User: How does this starting nanobody sit on its target, an archaeal Pcc1-like subunit of the KEOPS complex?

Target: MAGALEANSTIELTFRNFETARIVHDSLKPEELLPKGTRVEVKINLRKNNLSLDINAKDTAALRATINSFLRWVAVARDMTKV

Starting design: QVQLQESGGGLVQAGGSLRLSCAASGGTSSLNVMAWFRQAPGKAREFAAGILLASGDTDYEDSVKGRFTISRDNAKNTMYLQMNSLKPEDTAVYYCAASSVINVDTWGPPSDYAYWGKGTQVTVSS

Here is the predicted structure of the unmutated complex.
């Protein structure tokens, strides 16, 4: 494992089509602009049908909480495209 | 590499219960999704139950919903499948699967999962 006091993860999401991936990406992009230095850094990249989330957090608890929040947001944004 | 080891399969009478375990080892910190697939004789390997490791969200194939419960123990990197009210049609080899890539639209295609166990036989007699 990398660093006992720092935690990072890359989460790769794949979507059925580019349009859905782009809509979800655009919904999440403002969250990438959160202030640095005091809690969590998130980088969000779109490539074809895939969205990559690179998350750096102070510890594993903060990492898991951030992952949970983003996956929940992804689910909401995806579901809004199905109506 | 990530290694997955299933256990808990066996022979059980219809209406009975079994609990399957899948122990994950190796570079498991990159895993984001785990699932149980099953393959009945002469059939394709099919999704049975899945769990997103970060959120804990779960889902089930319709024929097992309400009877099977997927869970995990974070401390042990172990996923479980509690199978209740077993039926003869549940007879299959059950496989543990895992991946770092989450398909946000479906759980189903085996090709989405990078890592697989060797499988454990579940046989339900009438």
């Amino acid at each position: 494992m990398a660093g006992a006091l720092e935690a990072n993860s890359t989460i790769e999401l794949t979507f059925r089509n580019f349009e859905t991936a782009r809509i979800v990406h655009d919904s999440l992009k403002p969250e990438e602009l959160l202030p640095k230095g005091t809690r969590v850094e998130v980088k969000i990249n779109l490539r074809k049908n895939n969205l990559s989330l690179d998350i750096n957090a102070k510890d594993t608890a903060a990492l898991r909480a951030t992952i949970n929040s983003f996956l929940r947001w992804v689910a909401v944004a995806r579901d809004m495209t199905k109506v | 590499q990530v290694q997955l080891q299933e256990s808990g399969g066996g022979l059980v009478q219809a209406g009975g219960s079994l609990r399957l375990s899948c122990a994950a080892s190796g570079g498991t910190s990159s895993l984001n999704v785990m699932a149980w697939f099953r393959q009945a004789p002469g059939k394709a390997r099919e999704f049975a139950a899945g769990i997103l490791l970060a959120s804990g969200d779960t889902d089930y194939e319709d024929s097992v919903k309400g009877r099977f419960t997927i869970s995990r123990d974070n401390a042990k990197n172990t996923m479980y499948l509690q199978m209740n009210s077993l039926k003869p049609e549940d007879t299959a080899v059950y496989y543990c699967a895992a991946s770092s890539v989450i398909n946000v639209d479906t759980w189903g295609p085996p090709s989405d999962y990078a890592y697989w166990g060797k499988g454990t036989q579940v046989t339900v007699s009438s």

Reply: The structures and binding effects described here are predicted, not measured. Numbering is sequential along each chain, without an antibody scheme.

The binder's CDR3 runs along a target strand, with I102 and V104 making backbone hydrogen bonds to it at E12 and T14. I102 also rests against target L13 and L71, and V104 against L13, F15, V74 and R78. Binder V101, N103 and D105 line the target stretch from E12 to R16. In CDR1, N32 touches target I11, while CDR2's A54 and S55 meet the target helix at I67 and N68. This design is our initial reference.

User: What happens with the binder mutations N32Q, S55N and V101T together?

Reply: N32 touches target I11, the S55 backbone bonds to N68, and V101 lies against E12 and T14. Computed binding goes up sharply, and this variant becomes the reference.

Q32 hydrogen-bonds to the target backbone at T10 and E12. N55 touches target I67 and bonds to N68. T101 bonds to the target's E12 and T14 backbone and the T14 side chain. Elsewhere, binder D105 trades its earlier contacts with target R16 for a salt bridge, and N103 loosens from T14. The added hydrogen bonds probably help, but no single mutation can take the credit.

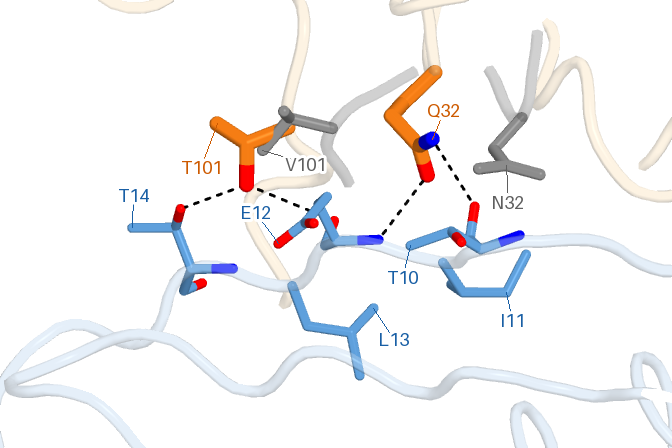
V101T and N32Q beside target T10 to T14, with old side chains gray, new ones orange and target residues blue. Dashes in these pictures mark polar contacts in a single prediction; the text follows the consensus of the predictions, so the two can differ.

User: What about V104I?

Reply: V104 nestles against target L13, F15 and R78, with its backbone bonded to T14 and R78. The predicted effect is strongly negative. No reliable pose emerges, so crowding by the extra carbon is only a possibility.

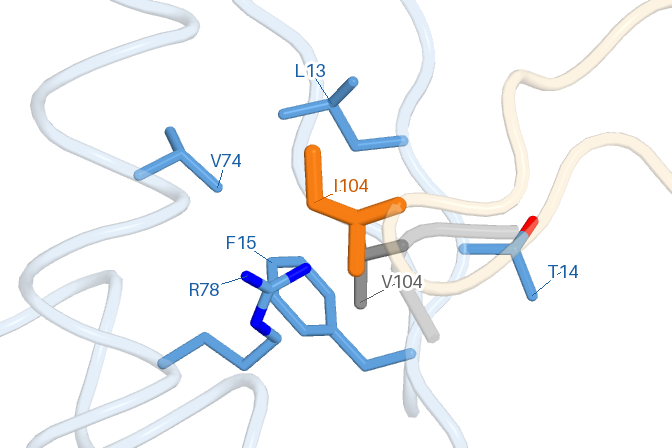
V104I among target L13, F15, V74 and R78.

User: And I102T?

Reply: I102 pairs with the target backbone at E12 and T14 and touches L13. Computed binding drops steeply. The new contacts are uncertain, but a smaller, polar threonine probably covers the hydrophobic L13 poorly.

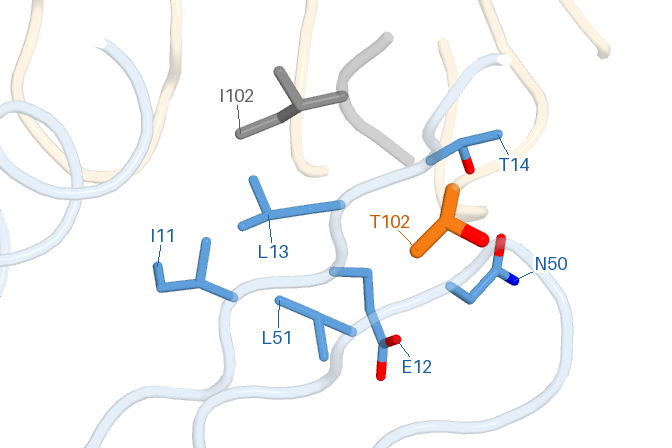
I102T overlaid on the reference pose near target E12, L13 and T14.

User: How do L52M, S100N and I102K fare together?

Reply: L52 only grazes target L71, as S100 does E12, while I102 holds the strand around L13. Together they send computed binding far down, leaving no dependable placement. Lysine's charge beside L13 is a plausible cause, though the mutations are not separated.

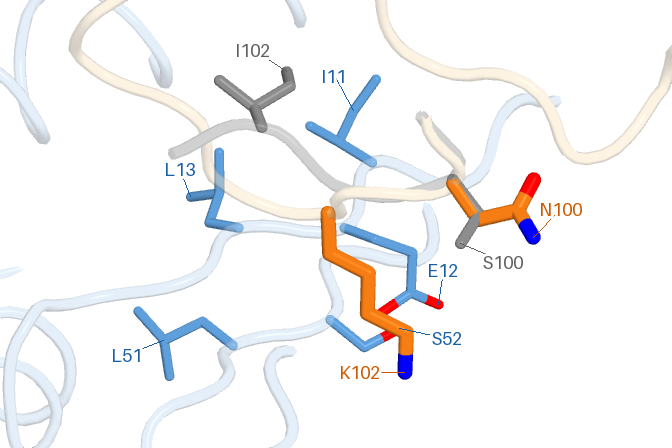
I102K and S100N overlaid on the reference pose near target I11, E12 and L13.

User: Suppose we combine Q32N, N55F and T101K.

Reply: Q32 and T101 hydrogen-bond to the target strand, and N55 to the helix at N68. The predicted effect is large and negative. The pose is unresolved, but altering all three side chains could disrupt bonding to both surfaces.

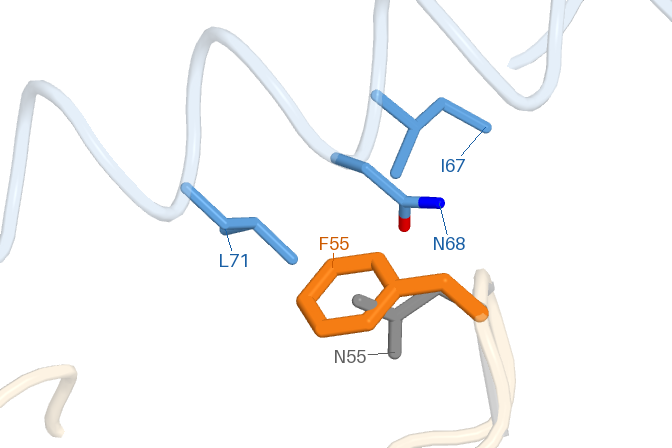
N55F overlaid on the reference pose near target I67, N68 and L71.

User: What does T101N do alone?

Reply: T101 both touches and hydrogen-bonds to target E12 and T14. Computed binding goes down a long way. N101 keeps a bond to T14 but loses the packing and the bonds to the target backbone. Polarity alone seems insufficient: threonine's short branch probably holds its hydroxyl just where the strand can use it.

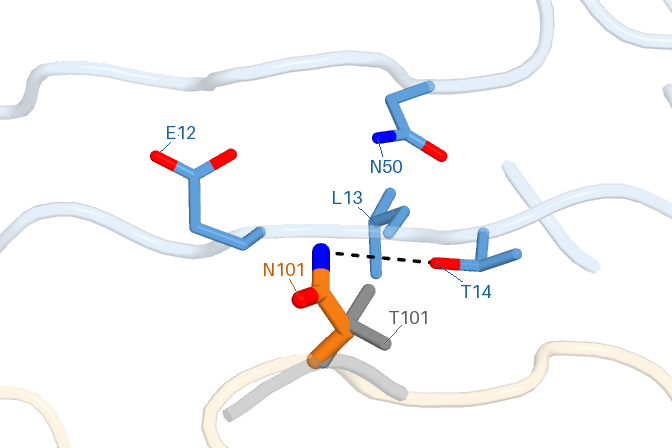
T101N beside target E12, L13 and T14.

User: How about N55L?

Reply: N55 leans on target I67 and bonds to N68. The mutation has a strongly negative predicted effect, with no trustworthy pose. Leucine is similar in size but its side chain cannot hydrogen-bond, suggesting that the amide matters.

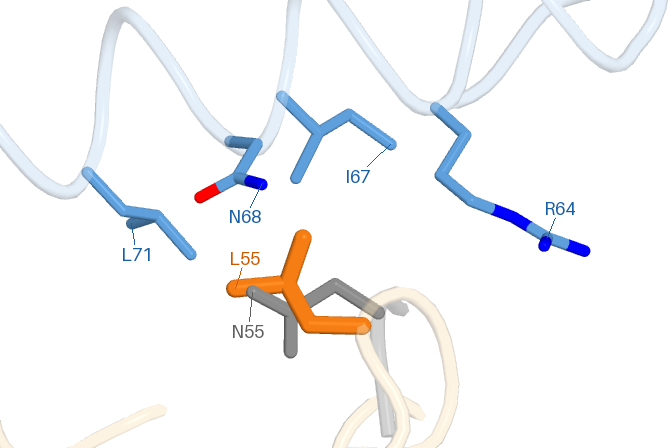
N55L near target R64, I67, N68 and L71.

User: And N55Y?

Reply: This replaces the same amide beside target I67 and N68. Computed binding falls heavily, and the binder cannot be placed with confidence. Tyrosine can hydrogen-bond, but its ring may carry the hydroxyl too far out to substitute for asparagine.

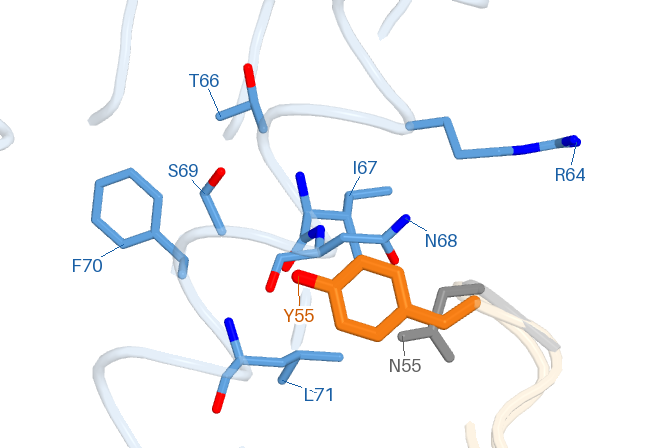
N55Y overlaid on the reference pose near target I67, N68 and L71.

User: What follows from Q32L?

Reply: Q32 bonds to the target backbone at T10 and E12 and lies against I11 and E12. Computed binding goes down sharply. The geometry is uncertain, but leucine lacks the amide that can both donate and accept hydrogen bonds, a likely handicap at a strand edge.

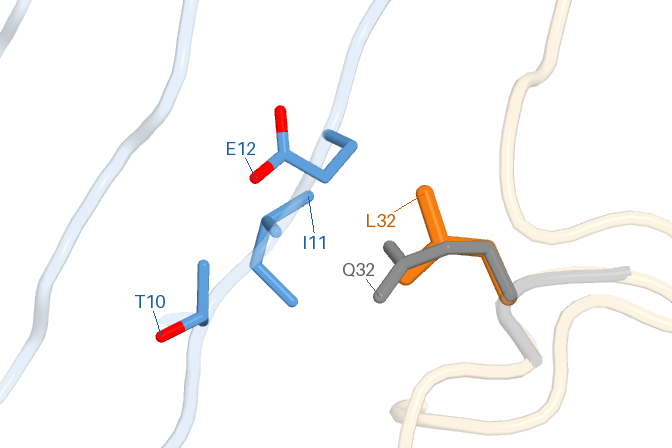
Q32L overlaid on the reference pose beside target T10, I11 and E12.

User: What about S100L?

Reply: S100 just brushes target E12. The predicted effect is positive, and L100 joins the reference. Leucine also makes only glancing contact with E12, so the contacts do not explain the gain.

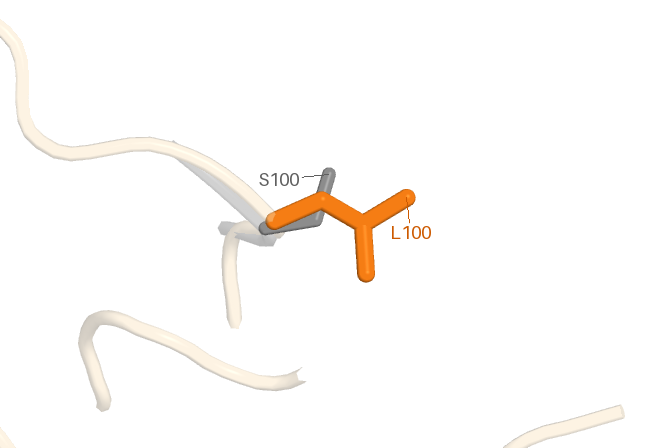
S100L, with no target residue close enough to be drawn.

User: With L100 in place, what does I102T do?

Reply: I102 still touches target L13 and pairs with the E12 and T14 backbone. Computed binding again goes far down, without a reliable pose. As before, lost hydrophobic contact is a reasonable guess.

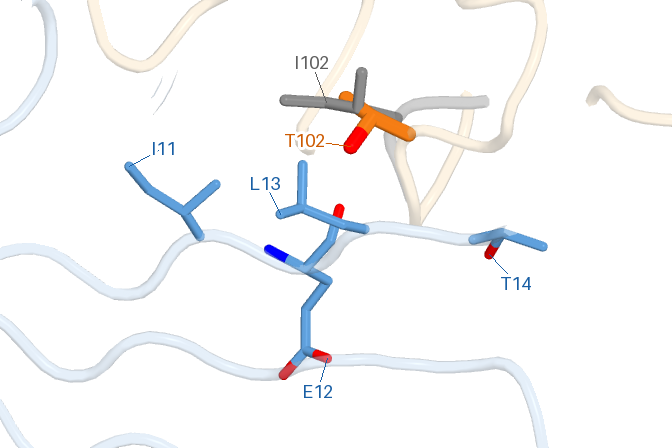
I102T overlaid on the reference pose along target I11 to T14.

User: And I102L?

Reply: The starting contacts are the same, with target L13 and the backbone on either side. The predicted effect is strongly negative. Yet L102 keeps all of them, so they do not account for the loss. The site may prefer isoleucine's shape, whose branch near the backbone also favors an extended strand.

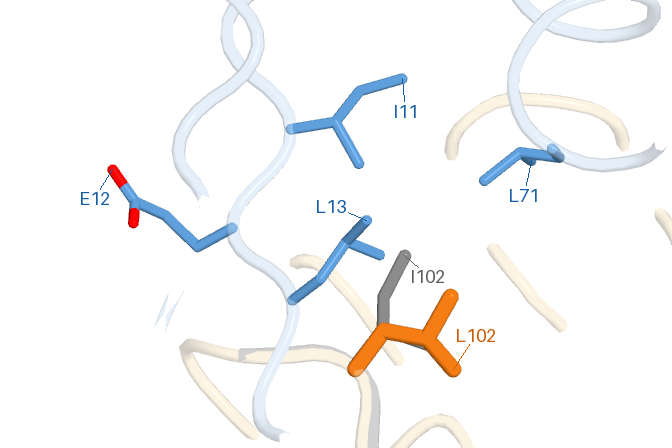
I102L near target I11, E12, L13 and L71.

User: How does Q32F fare?

Reply: Q32 lies over target I11 and bonds to the T10 and E12 backbone. Computed binding drops substantially, and the pose is unsettled. An aromatic ring presumably cannot make up for the amide's hydrogen bonds any more than leucine can.

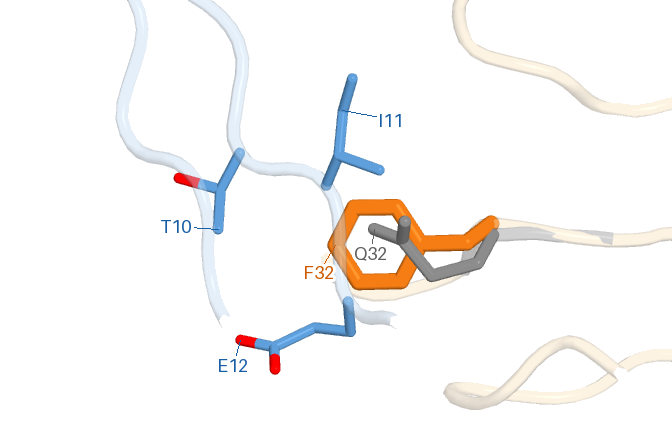
Q32F overlaid on the reference pose beside target T10, I11 and E12.

User: What about N55F by itself?

Reply: In this reference, N55 hydrogen-bonds to target N68. A large negative effect is predicted, with no clear placement. As with leucine and tyrosine, losing a compact polar partner for N68 is the likely cost.

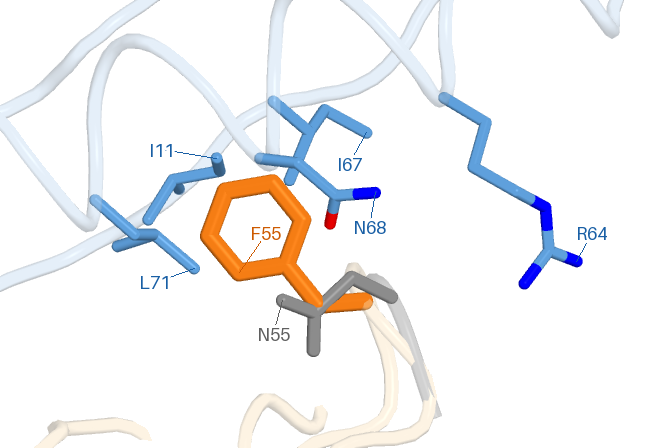
N55F overlaid on the reference pose near target R64, I67, N68 and L71.

User: Consider Q32N, N55A and N103S together.

Reply: Q32 bonds to target T10 and E12, N55 bonds to N68, and N103 hardly reaches T14. Computed binding goes down steeply. No firm pose is available. The shorter side chains at 32 and 55 may fall short of their partners, but the individual effects are unknown.

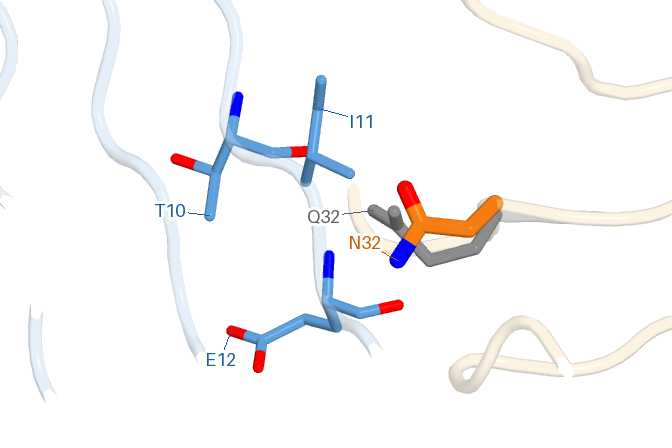
Q32N overlaid on the reference pose beside target T10, I11 and E12.

User: What does Q32L do now that the reference carries L100?

Reply: Q32 has the same contacts with target T10, I11 and E12. The predicted effect is again strongly negative and the pose uncertain, consistent with a need for the amide in either background.

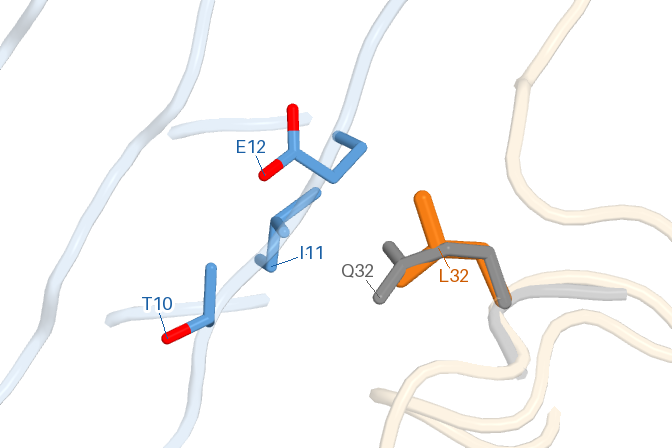
Q32L overlaid on the reference pose near target T10 to E12.

User: And Q32L combined with N55V and V104I?

Reply: Q32 bonds to the target strand and N55 to N68, while V104 sits against L13, T14, F15 and R78. Computed binding falls far below the reference, with no dependable pose. Q32L and V104I are each unfavorable alone in the predictions, so this says little about N55V.

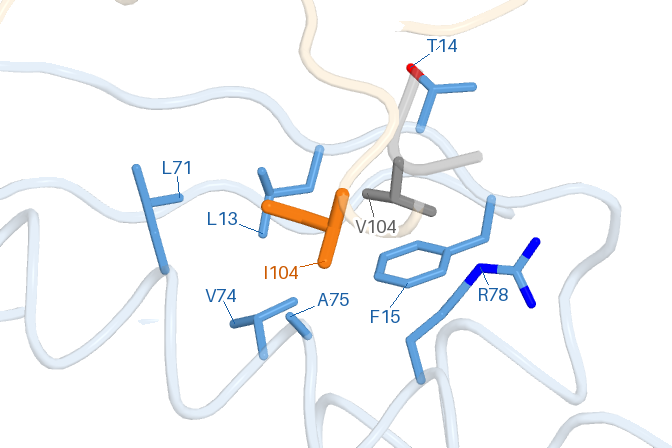
V104I among target L13, F15, V74 and R78.

User: What happens with A54V?

Reply: A54 rests on target I67. Computed binding goes up, and the reference now includes V54. Valine touches the same residue, and its extra methyl groups may cover that hydrophobic patch of helix more fully.

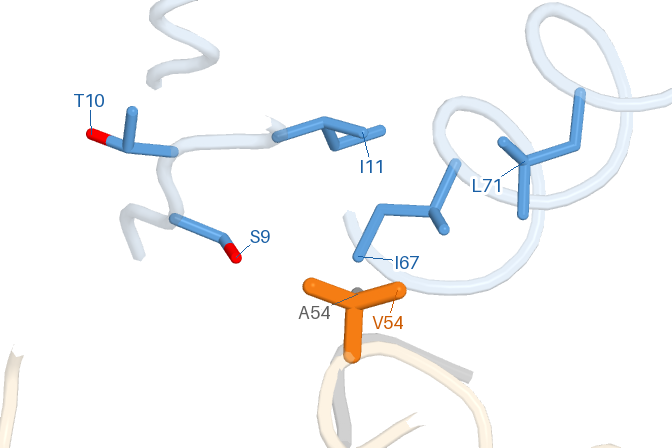
A54V near target I11, I67 and L71.

User: And V54F from there?

Reply: V54 contacts target I67. The predicted effect is large and negative, so valine stays. F54 reaches target L71 as well as I67, but binder N55 loses its bond to N68, and T101 loses its packing against T14 and its bond to that residue's backbone. The ring appears to gain local contact by shifting the binder away from other partners.

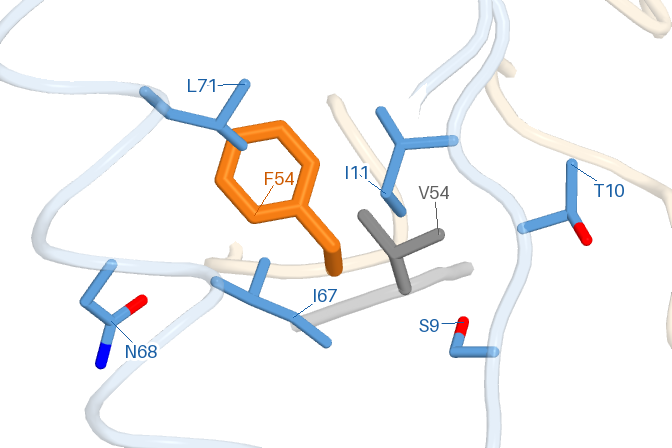
V54F near target I11, I67, N68 and L71.

User: Which design comes out best overall?

Reply: It carries N32Q, A54V, S55N, S100L and V101T. Its computed binding is far above the starting design's, and its interface is predicted with confidence.

Final design: QVQLQESGGGLVQAGGSLRLSCAASGGTSSLQVMAWFRQAPGKAREFAAGILLVNGDTDYEDSVKGRFTISRDNAKNTMYLQMNSLKPEDTAVYYCAASLTINVDTWGPPSDYAYWGKGTQVTVSS

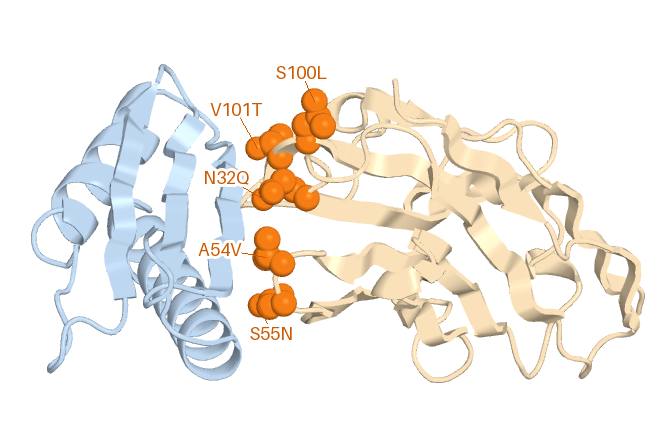
The final complex, with the target pale blue, the binder pale orange and side chains that differ from the start as orange spheres.

User: So what does this target want from a binder?

Reply: The predictions favor a binder that hydrogen-bonds along the target strand from T10 to T14 and fits closely against the hydrophobic surface beside it. Binder I102 and V104 supply the backbone pairing, with isoleucine against target L13 and valine against L13, F15 and R78. Glutamine at binder position 32 and threonine at 101 add side-chain bonds to the strand, and D105 forms a salt bridge with target R16, though no variant tests its value.

At the helix, the predictions favor a modest hydrophobic residue, valine, at binder position 54 against target I67, and a compact amide at 55 for N68. Leucine at 100 is also favored, for reasons the contacts leave open.

They argue against hydrophobic or aromatic replacements at 32 and 55, asparagine at 101, a polar residue at 102 and a bulky ring at 54. Even I102L and V104I sharply lower computed binding, so along this strand the exact shape of a side chain appears to matter as well as its chemistry.